Side-chain changes in a minibinder against a bacterial PH domain-containing protein

A lone tryptophan, carried on a loop, is the largest side chain at the site considered here, on a bacterial PH domain-containing protein. The site also takes in several strands and a long loop rich in isoleucine and proline. The binder is a helical miniprotein of 94 residues. All structures and changes in binding described here are predicted, and none is measured.

Target sequence: MGTMSTKIKEWISLVREKVKNGGVSESDLDQLEQMLQVKYRRQRLLYLQATTPSIRSSVIGMAQHEPVNGSITQIEPNTDDWKYQTVHDAIVDGWQAIFFPDQRTNFDDQEIDILGYEFILQKMEIYDE

Starting binder sequence: STEKMKKLIEILERILKEVKDRNPELARIIRKHLEKIKEFVREGNFKEAIENVKKILEYIQKTDIEGITDQEILHIAKVLQVLLVFLERERRAQ

Structure prediction before any mutation:
């Protein structure tokens, strides 16, 4: 069920009322034509753990989210099958970083030292309804 | 290092305590494989330790886990993946 289908149904309802009151205008048809040109983009998410705050350091964790109904976070158990070895590799493949680790981190936190630094990236993909 | 692996195992044990009452089946799966991971690491059998880490990850990947948030699942996965990276390094050093 897509947003485009809902918008078209709403347009039809409005135009049906106009038929009662004098008919459909060229402006109404232009609106429908513009709706048909609209493409919906959805956010794919990629969670990368890296050894340092540098985008060129080694990736030690990778999880991905697909923007479809009912999806769960995708986690590849085989490290040999991971697509990216650095955050930079993901950026080259078209991902856009949207969350960067704090570069001024205090080194007293042992969990950060072990689990590394989190980056969150997005890739906007076109989905047709 | 052995010290980093020990700390990762400690983090997993804390996670086990946190999830036990909310999803006993997840806790059971984690406990089962964690005990084997400890045994295999002690024996230097990193190949089998790696397989047990993968089994927890596969369970999380394939199962709709009730009572545990997506952020908590992501955290568990991060710990397991980092442990997996360290175990792979140890296996290759043999």
């Amino acid at each position: 069920m897509g947003t485009m289908s809902t918008k078209i149904k709403e347009w039809i309802s409005l135009v049906r009322e106009k038929v009662k009151n004098g008919g459909v205008s060229e402006s109404d048809l232009d609106q429908l034509e513009q709706m048909l040109q609209v493409k919906y983009r959805r956010q794919r998410l990629l969670y990368l753990q890296a050894t340092t705050p540098s985008i060129r350091s080694s990736v030690i964790g990778m999880a991905q989210h697909e923007p479809v109904n009912g999806s769960i976070t995708q986690i590849e158990p085989n490290t040999d099958d991971w697509k990216y070895q650095t955050v930079h590799d993901a950026i080259v493949d078209g991902w856009q970083a949207i969350f960067f680790p704090d570069q001024r981190t205090n080194f007293d936190d042992q969990e950060i030292d072990i689990l590394g630094y989190e980056f969150i990236l997005q890739k906007m993909e076109i989905y047709d309804e | 290092s052995t010290e980093k692996m020990k700390k990762l195992i400690e983090i997993l044990e804390r996670i086990l305590k946190e999830v036990k009452d909310r999803n006993p089946e997840l806790a059971r799966i984690i406990r089962k494989h964690l005990e084997k991971i400890k045994e295999f690491v002690r024996e230097g059998n990193f190949k089998e330790a790696i397989e047990n880490v993968k089994k927890i990850l596969e369970y999380i990947q394939k199962t709709d886990i009730e009572g545990i948030t997506d952020q908590e699942i992501l955290h568990i996965a991060k710990v397991l993946q980092v442990l997996l990276v360290f175990l792979e390094r140890e296996r290759r050093a043999q």

The binder's fourth helix lies across the target's strands and W82, its third meets the target loop from Q74 to N78, and its first touches the target's I114. Each variant is built on and compared with the parent sequence, the best design up to that point. Changes always refer to the binder.

Q61L+R92K brings a large decline in predicted affinity. In the parent, Q61 on the third helix hydrogen-bonds to the backbone of the target's I75, and R92 on the fourth pairs with the target's D80. Leucine cannot make that hydrogen bond, whereas lysine keeps the charge. The variant cannot be placed reliably on the target, and the two effects cannot be separated.

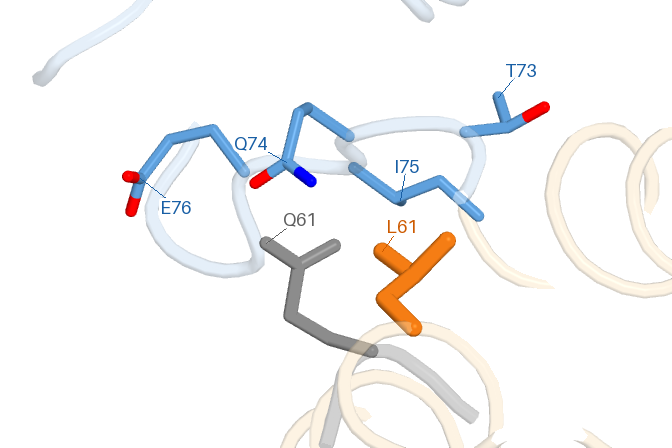
Q61L, overlaid on the earlier design's pose near target Q74, I75 and E76, with the old side chain gray, the new one orange and target residues blue. Throughout, dashed lines are the polar contacts of just the one model drawn; the text counts only contacts that most of the models share.

Against the target, K78H+V82F is predicted to perform far worse than the parent sequence. Both positions are on the fourth helix, where K78 forms a salt bridge with the target's E118 and V82 rests against its I60 and L115. No dependable binding geometry emerges. The phenyl ring may be too bulky, though histidine could also contribute.

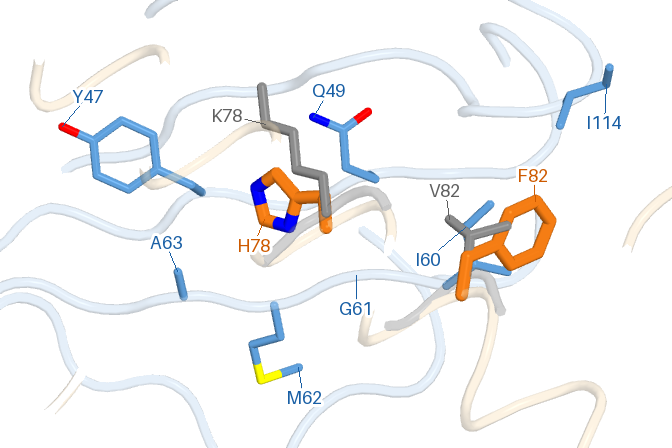
K78H+V82F among target Q49, I60, G61 and I114.

The effect of Q61K+D64R on predicted binding is favorable. K61 gives up glutamine's backbone hydrogen bond but lies along the target's I75 and P77 and forms a salt bridge with its E76. In the binder's adjoining loop, R64 grazes the target's G70 and I72, where aspartate had no lasting contact. Added positive charge plausibly suits this acidic target loop. Both changes enter the parent sequence.

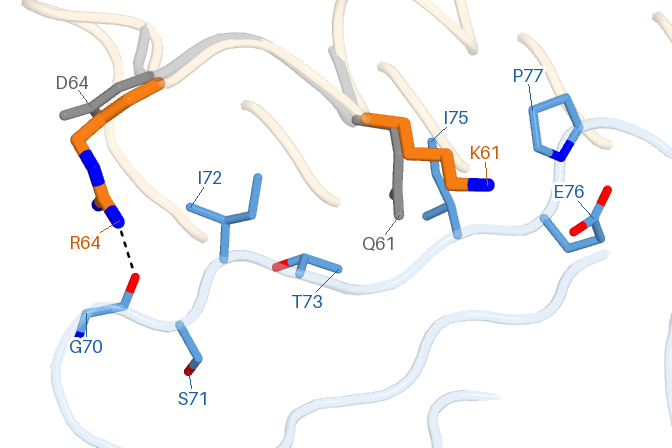
Q61K+D64R beside target G70, I72, I75, E76 and P77.

L74D+Q81G severely hurts predicted binding. On the fourth helix, L74 normally leans on the target's Y47, while Q81 fits against its G61 and W82 and hydrogen-bonds to its M62 backbone. The variant has no trustworthy docked structure. Either a charge at a nonpolar contact or the removal of glutamine's side chain could be responsible, and glycine also tends to weaken helices.

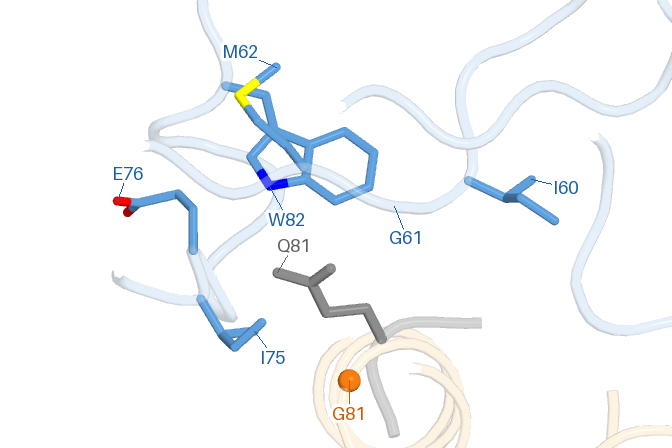
Q81G near target G61, M62 and W82.

With V79L+V82S, predicted affinity shows no real departure from the parent sequence. Leucine keeps valine's contact with the target's L115. Serine loses the packing against the target's I60 and L115 but hydrogen-bonds to its I114 backbone, which may compensate. Neither change is kept.

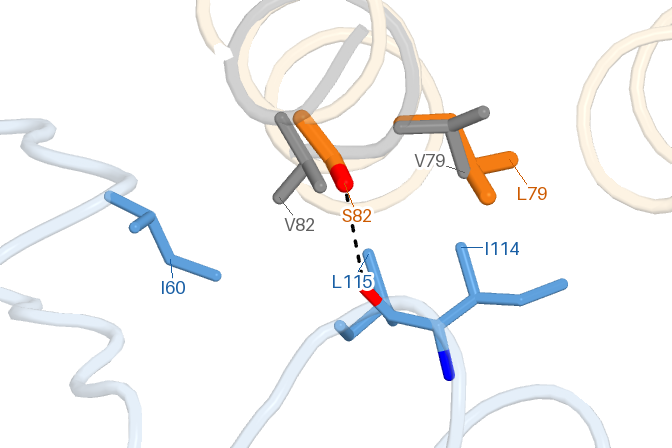
V79L+V82S beside target I60, I114 and L115.

The R64D+Q81H form is expected to bind less well than the parent sequence. Restoring aspartate removes the light contact with the target's G70 and I72. H81 retains glutamine's contacts and adds others, including the target's I75 and a hydrogen bond to its E76. More contacts thus need not mean a better design, although the cost may lie at position 64.

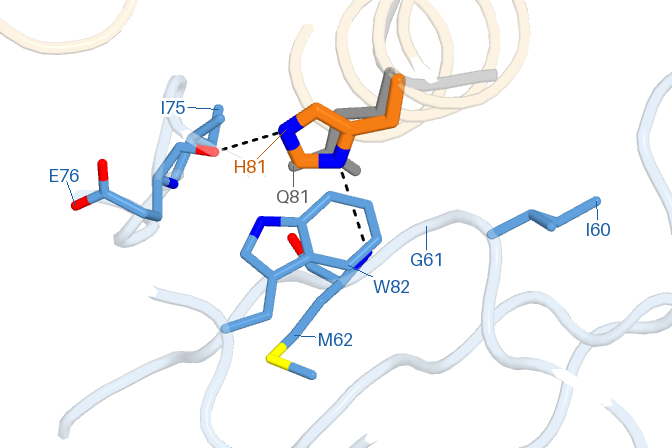
Q81H among target G61, M62, I75, E76 and W82.

The computed effect of K6E is neutral. Neither residue at this first-helix position engages the target consistently, which probably explains why reversing the charge matters so little.

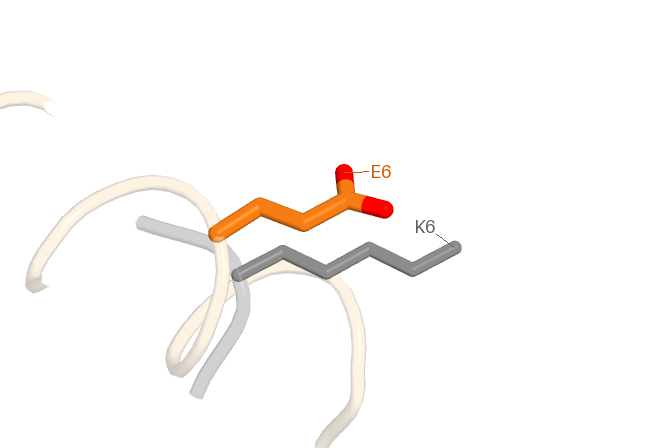
K6E, with no target residue near enough to draw.

K61I greatly weakens predicted binding. Isoleucine still touches the target's I75 and P77, but the salt bridge to its E76 disappears, as does the contact between the binder's E58 and the target's P77. Together with the earlier leucine variant, this suggests that position 61 needs a polar tip as well as a hydrocarbon stem.

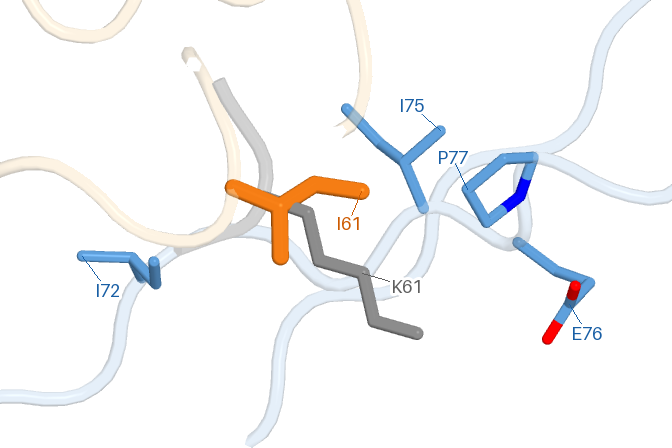
K61I against target I75, E76 and P77.

L12V+Q81N produces a steep decline in predicted affinity. Position 12 has no steady target contact with either residue, and N81 keeps glutamine's partners, the target's G61, W82 and M62 backbone. The contacts do not explain the loss. The shorter amide may fit less well, or valine may disturb the binder's own packing.

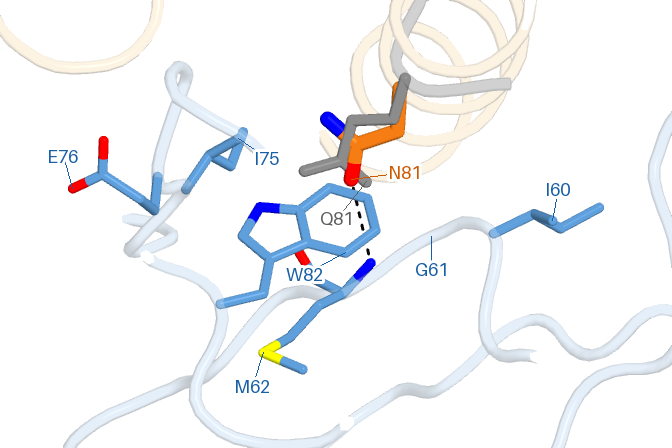
Q81N beside target G61, M62 and W82.

Against the target, E58W is predicted to outperform the parent sequence. Both residues at this third-helix position touch the target's P77, but an indole offers a broad face of the kind that packs well on proline rings. The binder's K61 also gains a hydrogen bond to the target's I75 backbone. W58 is carried forward.

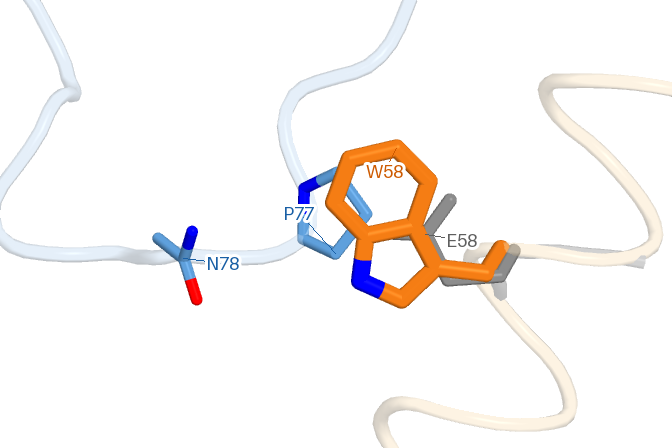
E58W next to target P77 and N78.

The modelled effect of L74I on binding is neutral. Isoleucine preserves the contact with the target's Y47 and reaches its A63, while the binder's Q71 gains a hydrogen bond to that tyrosine. Either aliphatic side chain appears adequate, and leucine stays.

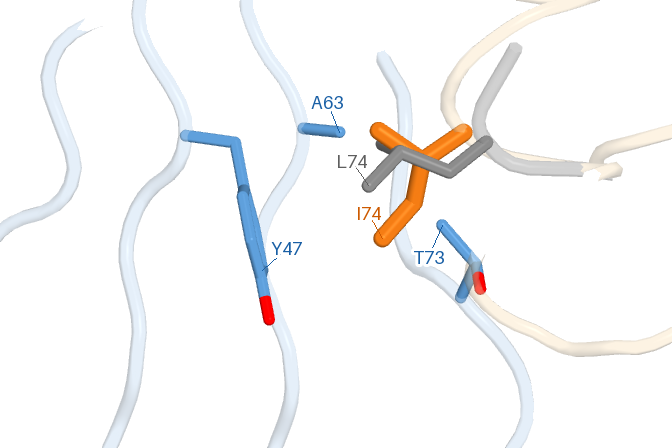
L74I near target Y47 and A63.

K78L is likewise neutral for predicted binding. The salt bridge to the target's E118 is lost, but leucine keeps the contact with its Q49 and extends to its G61 and M62. Nonpolar packing can apparently substitute for the charge pair. The parent retains lysine.

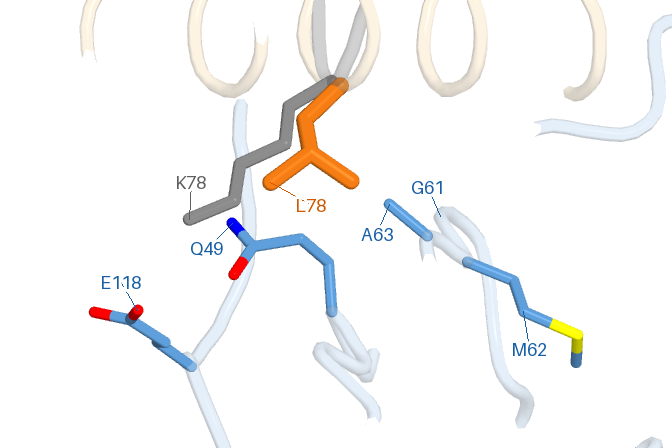
K78L among target Q49, G61, M62 and E118.

For L57M+H75L, predicted affinity falls far below that of the parent sequence. M57 on the third helix meets the target's I75 and P77, just as leucine does. On the fourth, position 75 exchanges a faint contact with the target's L115 for packing against its F107. Nothing in these contacts accounts for so large a loss, and neither change is tested alone.

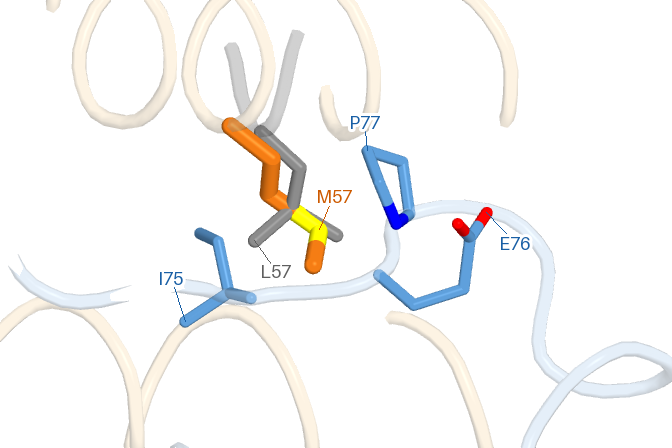
L57M beside target I75, E76 and P77.

The D70E form is predicted to perform on a par with the parent sequence. The longer acid, early in the fourth helix, turns a glancing contact with the target's T73 into a hydrogen bond, while the binder's I11 loses touch with the target's E111. These may offset each other, and the change is not adopted.

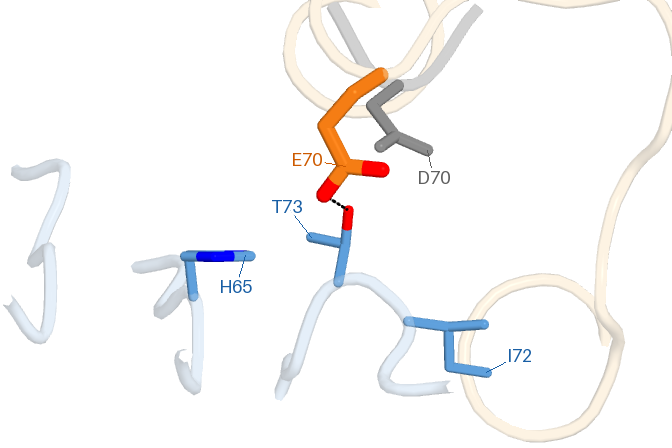
D70E near target H65, I72 and T73.

The effect of W58K+K78R on predicted binding is detrimental. R78 keeps the salt bridge to the target's E118 and adds a hydrogen bond to its Q49. K58 still reaches the target's P77, but the binder's L57 and I60 lose contact with the target's I75, and its K61 loses the backbone hydrogen bond there. Despite some gains elsewhere, this looser hold on the loop is the likelier cause.

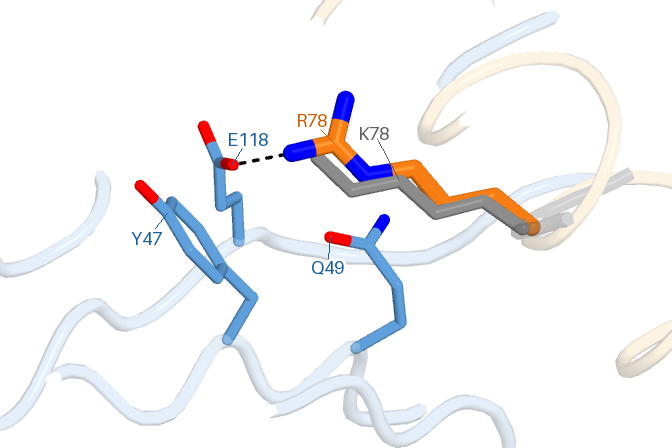
K78R with target Y47, Q49 and E118.

V85M hurts predicted binding. Valine, on the fourth helix, sits against the target's I60 and W82. Methionine keeps the former but trades the tryptophan for the target's T79, which the binder's E88 then no longer touches. A compact side chain seems to fit this spot better.

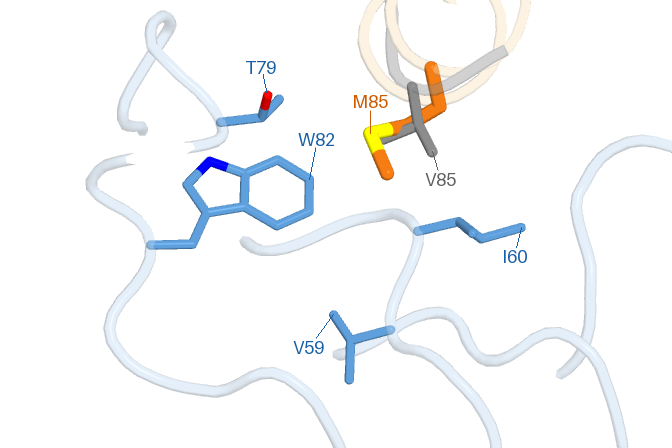
V85M among target I60, T79 and W82.

W58L+R89Y brings a decline in predicted affinity. Leucine only skims the target's P77, and Y89 on the fourth helix loses arginine's marginal contacts with the target's S58 and I60. The binder's L57 and I60 again part from the target's I75. That this accompanies both replacements of W58 suggests the indole helps seat the third helix, though each variant carries a second change.

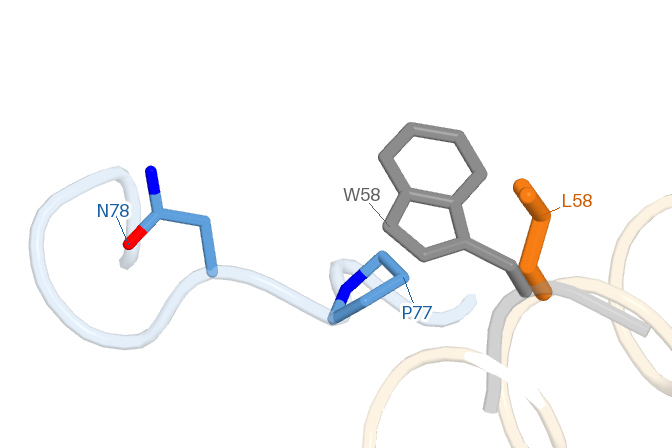
W58L next to target P77 and N78.

Against the target, A77V+F86M is predicted to perform better than the parent sequence. Both positions lie on the fourth helix. Valine presents more nonpolar surface than alanine to the target's I75, whereas position 86 has no stable target contact before or after. The binder's R92 also regains its salt bridge with the target's D80. Closer packing is a plausible explanation, but the credit belongs to the pair, and both are kept.

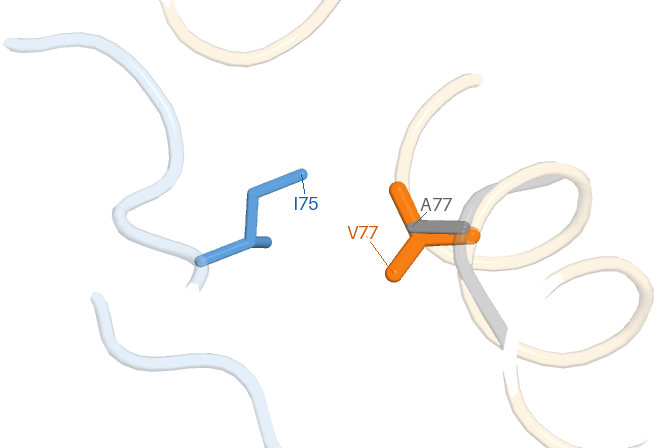
A77V against target I75.

The best design overall thus carries E58W+Q61K+D64R+A77V+F86M. It is predicted to bind far better than the starting design, and its interface is modelled with confidence.

Final binder sequence: STEKMKKLIEILERILKEVKDRNPELARIIRKHLEKIKEFVREGNFKEAIENVKKILWYIKKTRIEGITDQEILHIVKVLQVLLVMLERERRAQ

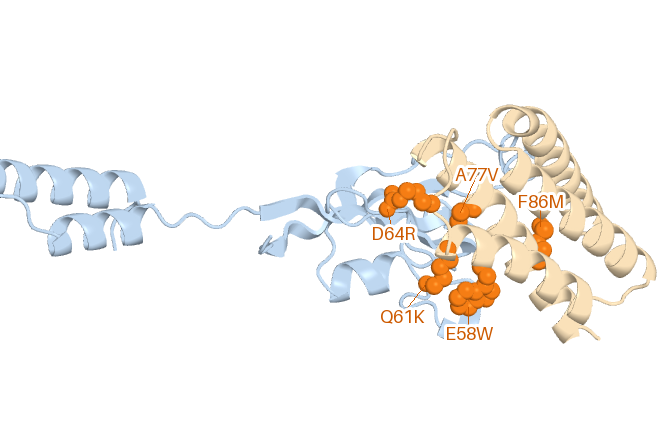
The final complex, with the target pale blue, the binder pale orange and side chains that differ from the start as orange spheres.

The predictions favor a binder that encloses the target's I75 and P77 with nonpolar side chains, here its own L57, W58, I60 and V77, with a broad aromatic ring at 58. Position 61 is best served by a long residue with a polar tip, such as lysine, able to reach the target's E76 or I75 backbone. The accompanying arginine at 64 reaches the target's G70.

Along the binder's fourth helix, the predictions favor keeping Q81 against the target's M62 backbone and W82, a compact valine at 85, and leucine or isoleucine at 74 against the target's Y47. Binder position 78 accepts lysine or leucine, and 82 accepts valine or, alongside V79L, serine. Isoleucine at 61 and methionine at 85 are to be avoided. With less certainty, since they appear only in combination, so are an acid at 74, a bulky ring at 82, L57M+H75L, and replacements of W58 or Q81.